# Side-chain substitutions in a minibinder against an Acidobacteriota oxidoreductase domain protein

The starting design is a 90-residue minibinder that lies against its target mainly through helix 5 and the loop that follows. The target is a pyruvate/ketoisovalerate oxidoreductase catalytic domain-containing protein from Acidobacteriota. All structures here are computed models, and every effect on binding is a prediction drawn from them rather than a measurement.

Target sequence: MAYTELTVWTRGIIMDKEGRDIVNSVAAAGRLEGKFAQAMENYVDNPDRTNAPTRKYCRLSESEIENALTYENEQPNIVVLIEQTMVKGWDYMRGMPPGGTLVINTHYTPDYMIRFVPGAERLAQLVCVDAAKIADHRWLYYRLGELGLDRLSTEGAAERNNAIAPDIAAPLIAAVVKATGIVKLESIEPMIANKAAFRAALDQLHIMPLGQAVA

Starting binder sequence: GDYFDEDEPYDLDIDEEDVEEIMEVVLEIFLEGVDSYEETLEALKELEFVEDDDKKVIAKLYIKALKDSDPEDVLYIVQQDLLLFAPPPR

Here is the predicted structure of the unmutated complex.
């Protein structure tokens, strides 16, 4: 297939940077390989909704992308869930052609996580990686009643929890690239800030093949 | 084995606001060094909005996180699991 759609689902404003890093890095690697690439994001236009999911999109093609005006990926071949907490209640599988790949940031393995995935029969593979552990970035999403912290001070939360340069994008990119080959390792590695986490994830991610062929 | 290894996803009868209140209790018992199922379950009794069977699941999640994880990961893992097993937000 000469055209590939990658969608990253993020939860809350704090993870938007990680989602952007994934799609921008893959797009940059695709361009380095001489492919046509787009990277864009769907954002919430209401700043008071800090828990609303956002989506980041990457499209790679061997030829010019004729639907450059389409905002959302309509047929994602690859879906990444930035956190296991998104596996229920969101329609992340919508439009995925048979033979797709689902990547989940989770401390579980695919043989446990598959029970939460509606429409898993469409998948060629389910991929799990504990990106938070590998990148040594573990923060409390609802810490100490601070779910409303974004209502009072998002700068304060970012400064305390993200002052270290967290990079769960790196393990998730490793999972995407190893499982799908959407770009070559030699093309993506220059785009990765946390190379140690990227390399560790290549050794620690879990791929469960399913009955469909990888499209 | 764990009676939560059935084919269906487990659903706690809680919402995201409940997770915040539950995590306040979990934080307290963690800081006190509670490491037994029975003490964890006793502490969860103050959460009157949580059904008894759900309290048992939450206590098991906490004990499993204590046994399987580095201490600095425990609260994160419990929170991630509570949100995984809760119904999706509306």
């Amino acid at each position: 297939m000469a055209y590939t759609e990658l969608t990253v689902w993020t939860r809350g404003i704090i993870m938007d940077k990680e989602g952007r890093d994934i799609v921008n890095s893959v797009a940059a690697a695709g361009r380095l390989e001489g492919k046509f690439a787009q990277a864009m994001e769907n954002y919430v236009d209401n700043p008071d909704r800090t828990n609303a999911p956002t989506r980041k999109y990457c499209r790679l093609s061997e030829s010019e992308i004729e639907n450059a005006l389409t905002y959302e990926n309509e047929q994602p071949n690859i879906v990444v869930l930035i956190e296991q907490t998104m596996v229920k209640g969101w329609d992340y599988m919508r439009g995925m052609p048979p033979g797709g790949t689902l990547v989940i940031n989770t401390h579980y393995t695919p043989d446990y996580m598959i029970r939460f995935v509606p429409g898993a029969e469409r998948l060629a593979q389910l991929v799990c990686v504990d990106a938070a552990k590998i990148a040594d970035h573990r923060w409390l999403y609802y810490r100490l009643g601070e779910l409303g912290l974004d209502r009072l001070s998002t700068e304060g939360a970012a400064e305390r929890n993200n002052a270290i340069a967290p990079d769960i994008a790196a393990p998730l990119i490793a999972a995407v690239v190893k499982a799908t080959g959407i770009v070559k390792l030699e093309s993506i590695e220059p785009m990765i800030a946390n190379k140690a986490a990227f390399r560790a994830a290549l050794d620690q991610l879990h791929i469960m093949p399913l009955g469909q062929a990888v499209a | 084995g764990d009676y939560f290894d059935e084919d269906e996803p487990y659903d706690l009868d809680i919402d995201e606001e409940d997770v915040e209140e539950i995590m306040e209790v979990v934080l307290e018992i963690f800081l006190e060094g509670v490491d037994s199922y029975e003490e964890t379950l006793e502490a969860l009794k103050e959460l009157e909005f949580v059904e008894d069977d759900d309290k048992k699941v939450i206590a098991k999640l906490y004990i499993k996180a204590l046994k399987d994880s580095d201490p600095e990961d425990v609260l994160y893992i419990v929170q991630q699991d509570l949100l995984l097993f809760a119904p999706p937000p509306r």

In helix 5, binder D81 hydrogen-bonds to target Q84, H107 and Y108, while binder L84 and F85 rest on target F116. The binder backbone at positions 84 to 86 hydrogen-bonds to target K88. Helix 2 and the N-terminal region add further contacts. Each mutant is made from and compared with the template, the best design up to that point. Substitutions always refer to the binder.

## 1. I77R

If you make I77R in this binder, predicted binding to the target goes up. In helix 5, I77 packs against target H107. Arginine keeps that contact and forms a salt bridge with target D130, which probably explains the gain. The pose also shifts: binder P9 and F85 reach target Y112, while salt bridges to target K88 and K133 disappear. This mutant becomes the template.

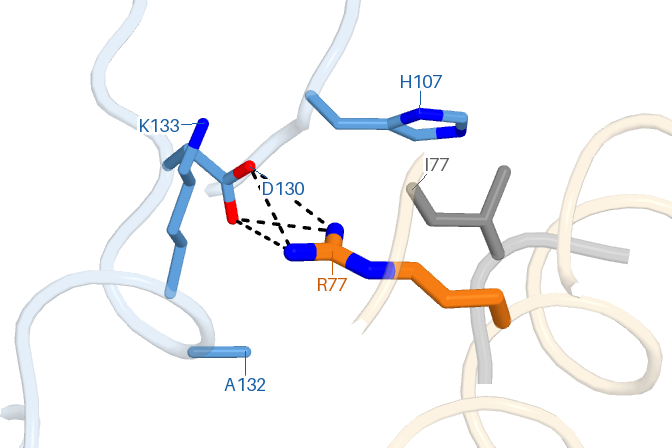
I77R near target H107, D130 and K133, with the old side chain in gray, the new one in orange and target residues in blue. The close-ups each come from a single predicted structure, whose polar contacts are dashed; the text goes by what most predictions agree on, which may be fewer bonds.

## 2. Y76M and Q80N

In our computational screen, Y76M with Q80N is predicted to weaken binding sharply. Both lie in helix 5. Y76 covers target A132, W139, L140 and R143, whereas methionine meets only L144. N80 retains the backbone hydrogen bond to target Q84, but its packing moves from Q84 to T85. Losing the broad aromatic contact is a plausible cause, though the two effects cannot be separated. The template is unchanged.

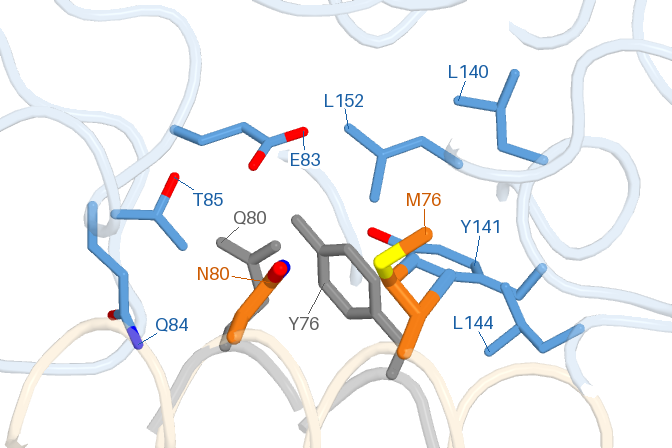
Y76M and Q80N with target Q84, T85, L140 and L144.

## 3. V74A and F85L

The V74A/F85L mutant's predicted affinity for the target decreases. Position 74 in helix 5 has no stable target contact with either side chain. F85, further along the helix, sits against target Y108, Y112 and F116, but leucine only grazes K88, and the pose shifts. The lost aromatic packing is the likelier cause, although V74A could affect the helix itself. Neither substitution is kept.

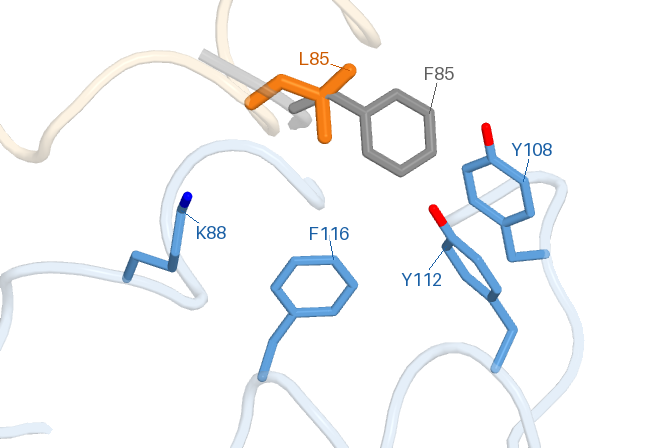
F85L with target K88, Y108, Y112 and F116.

## 4. L84G and A86S

Making L84G and A86S together lowers predicted binding steeply. In the template, L84 packs among target Q84, Y108, M113 and F116, and both it and the loop residue A86 make backbone hydrogen bonds to target K88. The mutant has no reliably modeled placement, so its contacts are unknown. Glycine removes a hydrophobic side chain and tends to loosen helices, but serine may also contribute. The pair is dropped.

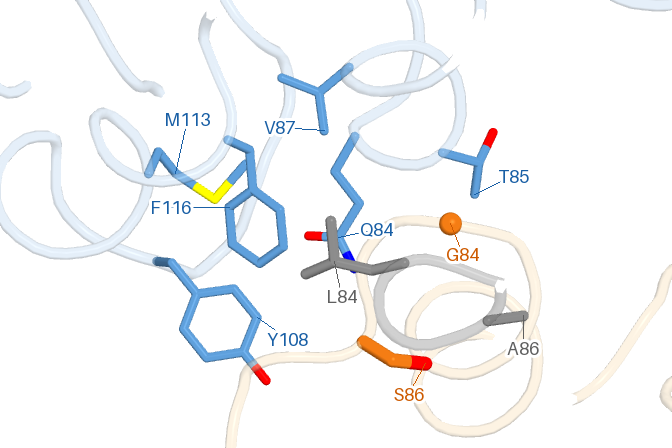
L84G and A86S, laid onto the template's pose, near target Q84, Y108, M113 and F116.

## 5. Y76D

Our calculations predict weaker binding for Y76D. Aspartate touches target R138 and L140 but gives up the tyrosine's contacts with A132, W139 and R143. The pose shifts, and binder R77 loses its salt bridge to target D130, while binder D73 gains one to target R138. A short, charged side chain appears to be a poor replacement for a large ring here. Y76 stays.

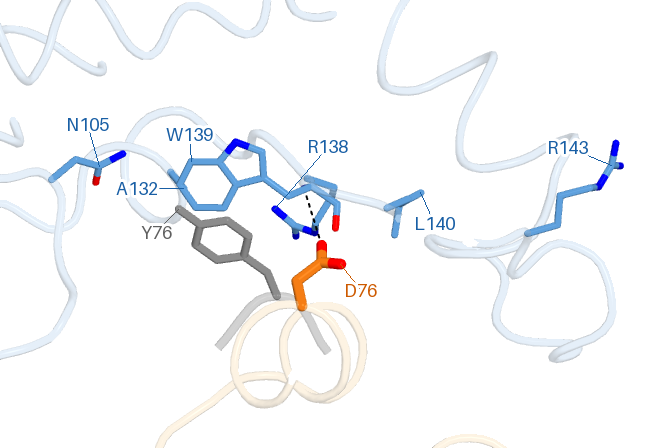
Y76D with target A132, R138, W139, L140 and R143.

## 6. L27E and L84F

The L27E/L84F mutant's computed affinity is roughly maintained. In helix 2, L27 packs on target L152, whereas glutamate only brushes Y142. F84 keeps the leucine's contacts with target Q84, M113 and F116 and its backbone bond to K88, exchanging Y108 for V87. The pose shifts, and binder F85 leaves target F116. Position 84 seems to accept another large hydrophobic residue, although opposing effects could cancel. The template stands.

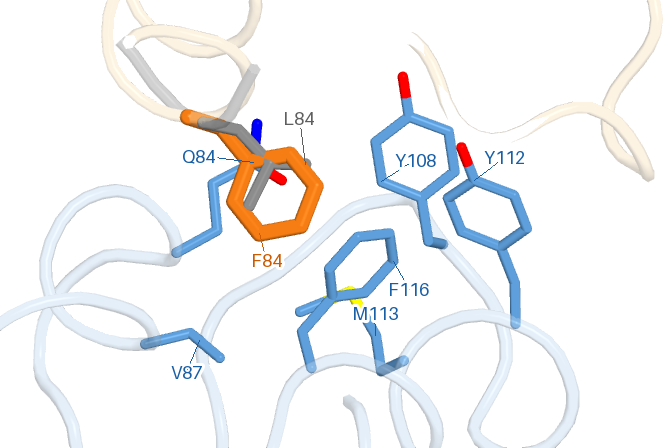
L84F with target Q84, V87, Y108, M113 and F116.

## 7. E24K

With E24K, expected binding stays put. In helix 2, E24 forms a salt bridge with target R151 and packs on L152; lysine loses both and lies against L149. The tolerated charge reversal suggests that this salt bridge contributes little, as is common when water competes for charged groups. E24K is not adopted.

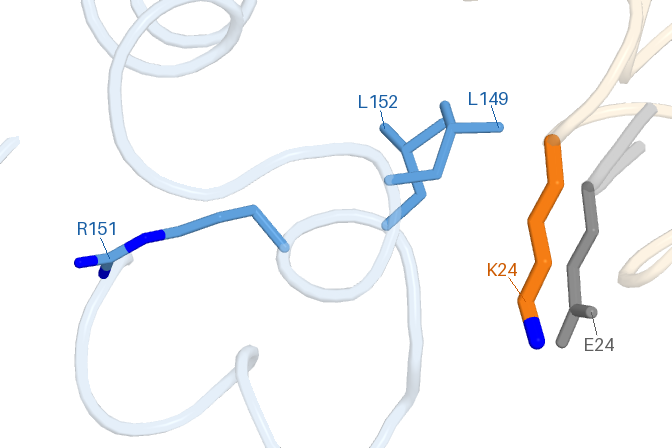
E24K with target L149, R151 and L152.

## 8. E16A

In the screen, E16A is predicted to leave binding about the same. E16, also in helix 2, pairs with target R11, while alanine makes no lasting contact. Binder Q80 picks up packing on target T85. This ion pair also appears dispensable, and the template is retained.

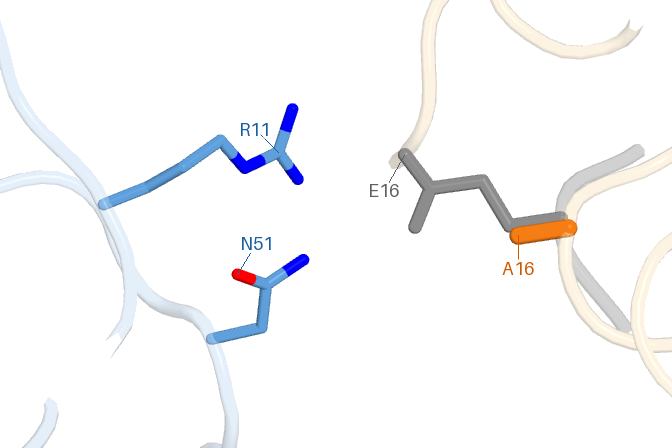
E16A with target R11 and N51.

## 9. M23Y

The M23Y mutant's predicted affinity falls sharply. Methionine and tyrosine both pack on target L149 from helix 2, so the local contacts do not explain the result. Elsewhere, binder R77 loses its salt bridge to target D130, and binder D11 gains one to target K88. The bulkier, stiffer ring may disturb how the helices sit. M23 is kept.

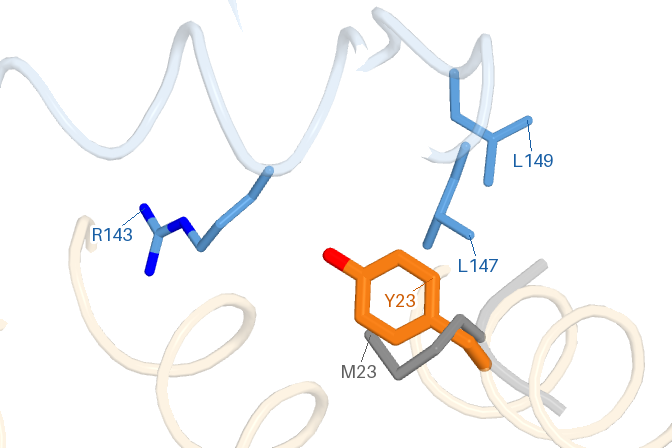
M23Y with target R143, L147 and L149.

## 10. E20D

If you make E20D, modeled binding is essentially unchanged. E20 in helix 2 only skims target L149, and the shorter aspartate has no consistent contact. The charge is conserved and there is little packing to lose, which fits the outcome. The template keeps E20.

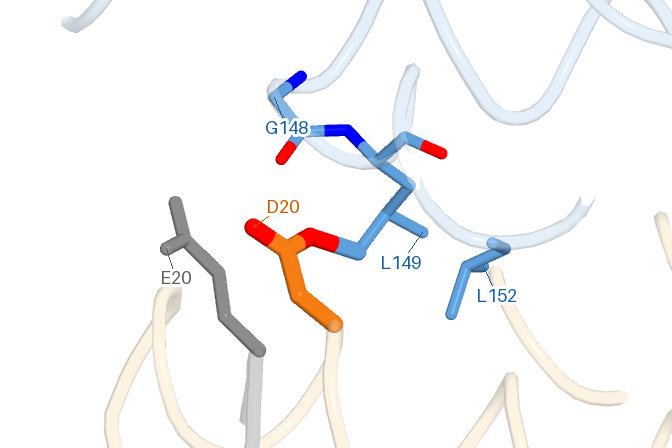
E20D with target G148, L149 and L152.

## 11. R77F

The screen predicts much weaker binding for R77F. Phenylalanine still packs against target H107 but cannot form the salt bridge with D130. Binder L75 also loses contact with target L144. Isoleucine, arginine and phenylalanine all reach H107, so the advantage of arginine probably lies in its charge pairing. R77 remains.

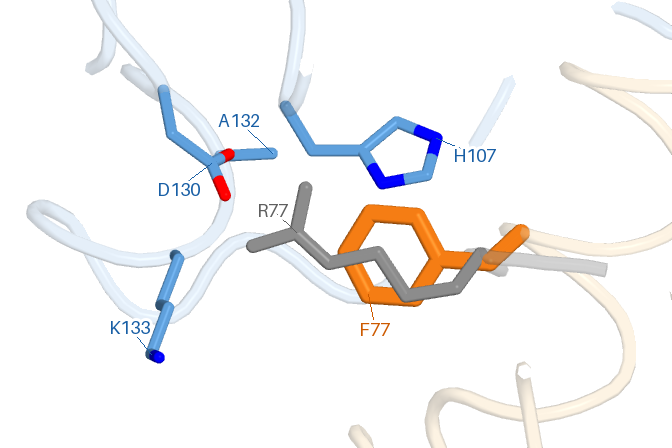
R77F with target H107, D130, A132 and K133.

## 12. F85V

The F85V mutant's computed affinity drops greatly. Like leucine, valine leaves target Y108, Y112 and F116 and only brushes K88. The pose shifts, and new salt bridges to target K88 and R138 do not make up the loss. This single substitution supports the inference that the aromatic patch needs a ring, which a smaller aliphatic group cannot replace. F85 is retained.

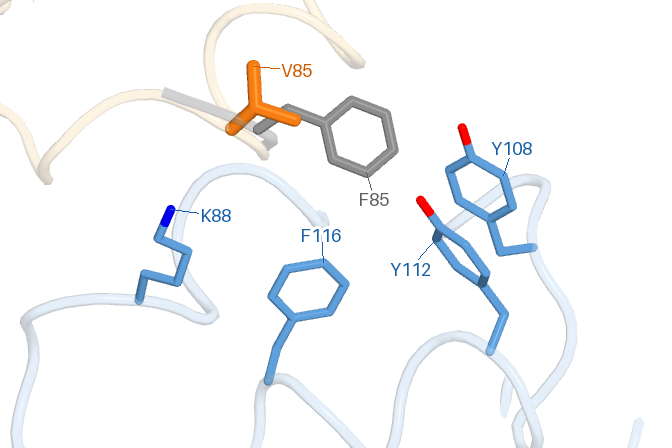
F85V with target K88, Y108, Y112 and F116.

## 13. Q80F

Introducing Q80F brings a large fall in predicted binding. Q80 packs on target Q84 and makes a backbone hydrogen bond with it. The mutant cannot be placed on the target with confidence, leaving no new contacts to compare. A bulky, nonpolar ring may not fit this polar site beside target E83 and Q84. The template is unchanged.

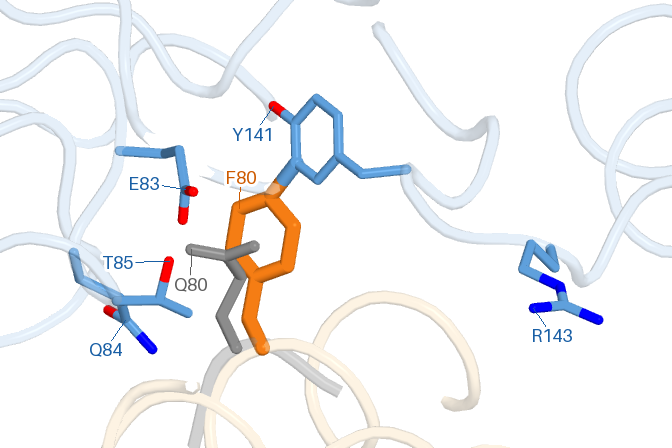
Q80F with target E83, Q84, T85 and R143.

## 14. Y76H and Q79Y

In our screen, Y76H with Q79Y is predicted to weaken binding greatly. Of the target residues that Y76 covers, histidine retains only L140. One turn along helix 5, Q79 packs on target L147, but tyrosine leaves it and just reaches R11. Either loss could matter, and the reduced coverage at position 76 resembles that of methionine and aspartate. Neither substitution is carried forward.

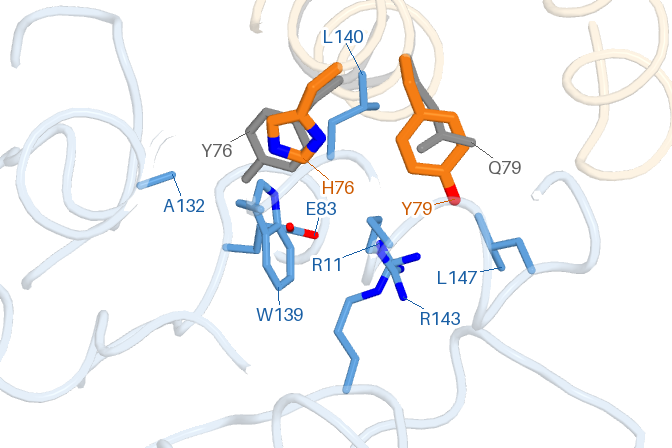
Y76H and Q79Y with target R11, W139, L140, R143 and L147.

## 15. D73F

The D73F mutant's predicted affinity holds about level. In helix 5, D73 hydrogen-bonds to and packs on target H137. Phenylalanine instead rests on A132 and K133, and binder Y76 loses contact with target W139. The new packing may offset these losses, or the position may matter little. The template keeps D73.

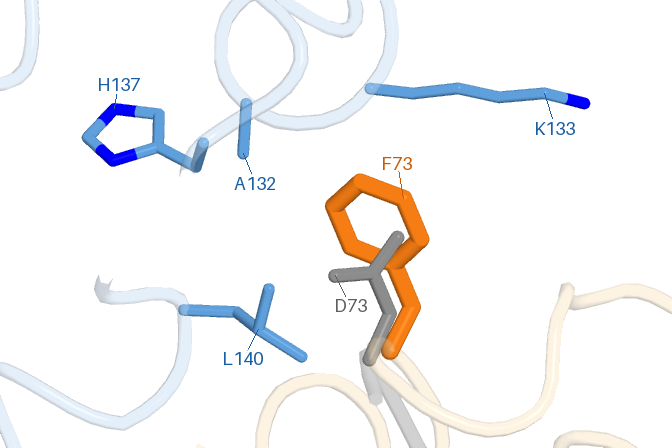
D73F with target A132, K133 and H137.

## 16. P9E and Q80S

If you make P9E and Q80S together, predicted binding goes up. The loop residue P9 packs on target Y112, R115 and F116, whereas glutamate only grazes R115; binder F4 now meets Y112. S80 keeps the backbone bond to target Q84 and adds hydrogen bonds to E83 and Q84. Binder Y76 also hydrogen-bonds to target E83 while leaving L140, and binder K64 reaches target Y108.

A small hydroxyl side chain plausibly suits this polar site better than an amide or a ring, but neither substitution is tested alone. Both are carried into the new template.

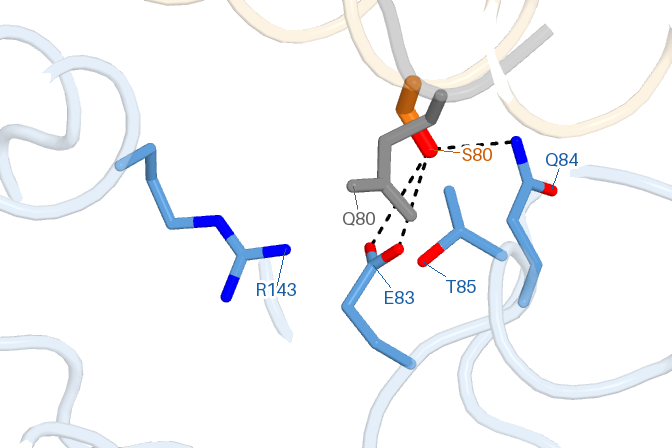
Q80S with target E83, Q84, T85 and R143.

## 17. L27F and D73N

The calculations predict that L27F with D73N weakens binding. In this template, L27 only brushes target L152, and phenylalanine makes similarly light contact with L144. D73 grazes target W139, while asparagine hydrogen-bonds to the backbone of H137. Binder F4 loses its packing on target Y112, but the local contacts offer no clear explanation. The pair is not kept.

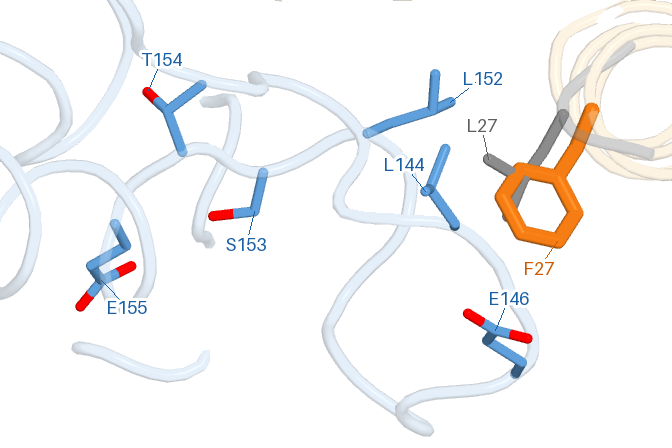
L27F with target L144, E146 and L152.

## The resulting design

The best design is mutant 16, which carries P9E, I77R and Q80S. Its interface is modeled with confidence, and it is predicted to bind far better than the starting design.

Final binder sequence: GDYFDEDEEYDLDIDEEDVEEIMEVVLEIFLEGVDSYEETLEALKELEFVEDDDKKVIAKLYIKALKDSDPEDVLYRVQSDLLLFAPPPR

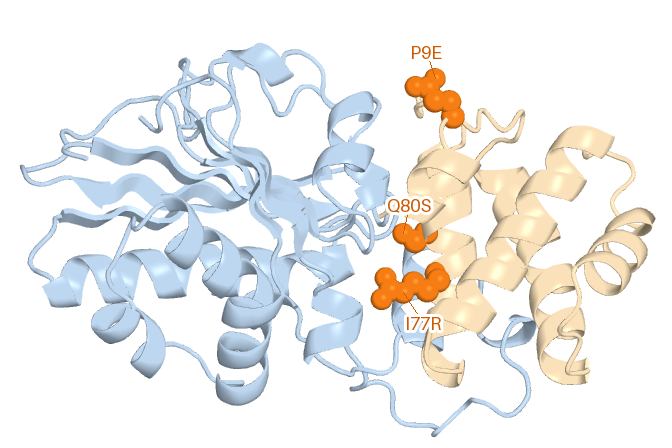
The final complex, with the target in pale blue, the binder in pale orange and side chains that differ from the start as orange spheres.

## What the target wants from a binder

The predictions favor an interface carried by binder helix 5. Position 76 does best with tyrosine, which spans target A132, W139 and R143 and can hydrogen-bond to E83. Position 77 favors arginine, paired with target D130. Position 84 appears to need a large hydrophobic residue against target M113 and F116, and position 85 an aromatic ring against target Y112 and F116.

Between these, the models favor a small polar residue at position 80, with serine supported only alongside P9E. Binder D81 and the backbone bonds to target K88 persist from start to finish, though their contributions are not isolated. In helix 2, methionine is preferred to tyrosine at position 23, while the charged positions 16, 20 and 24 tolerate the changes tried, as does position 73 with phenylalanine.

The predictions argue against shrinking the rings at 76 and 85, removing the positive charge at 77, placing a bulky ring at 23 or 80, and combining glycine at 84 with serine at 86. Extra salt bridges elsewhere do not appear to compensate for lost packing along helix 5.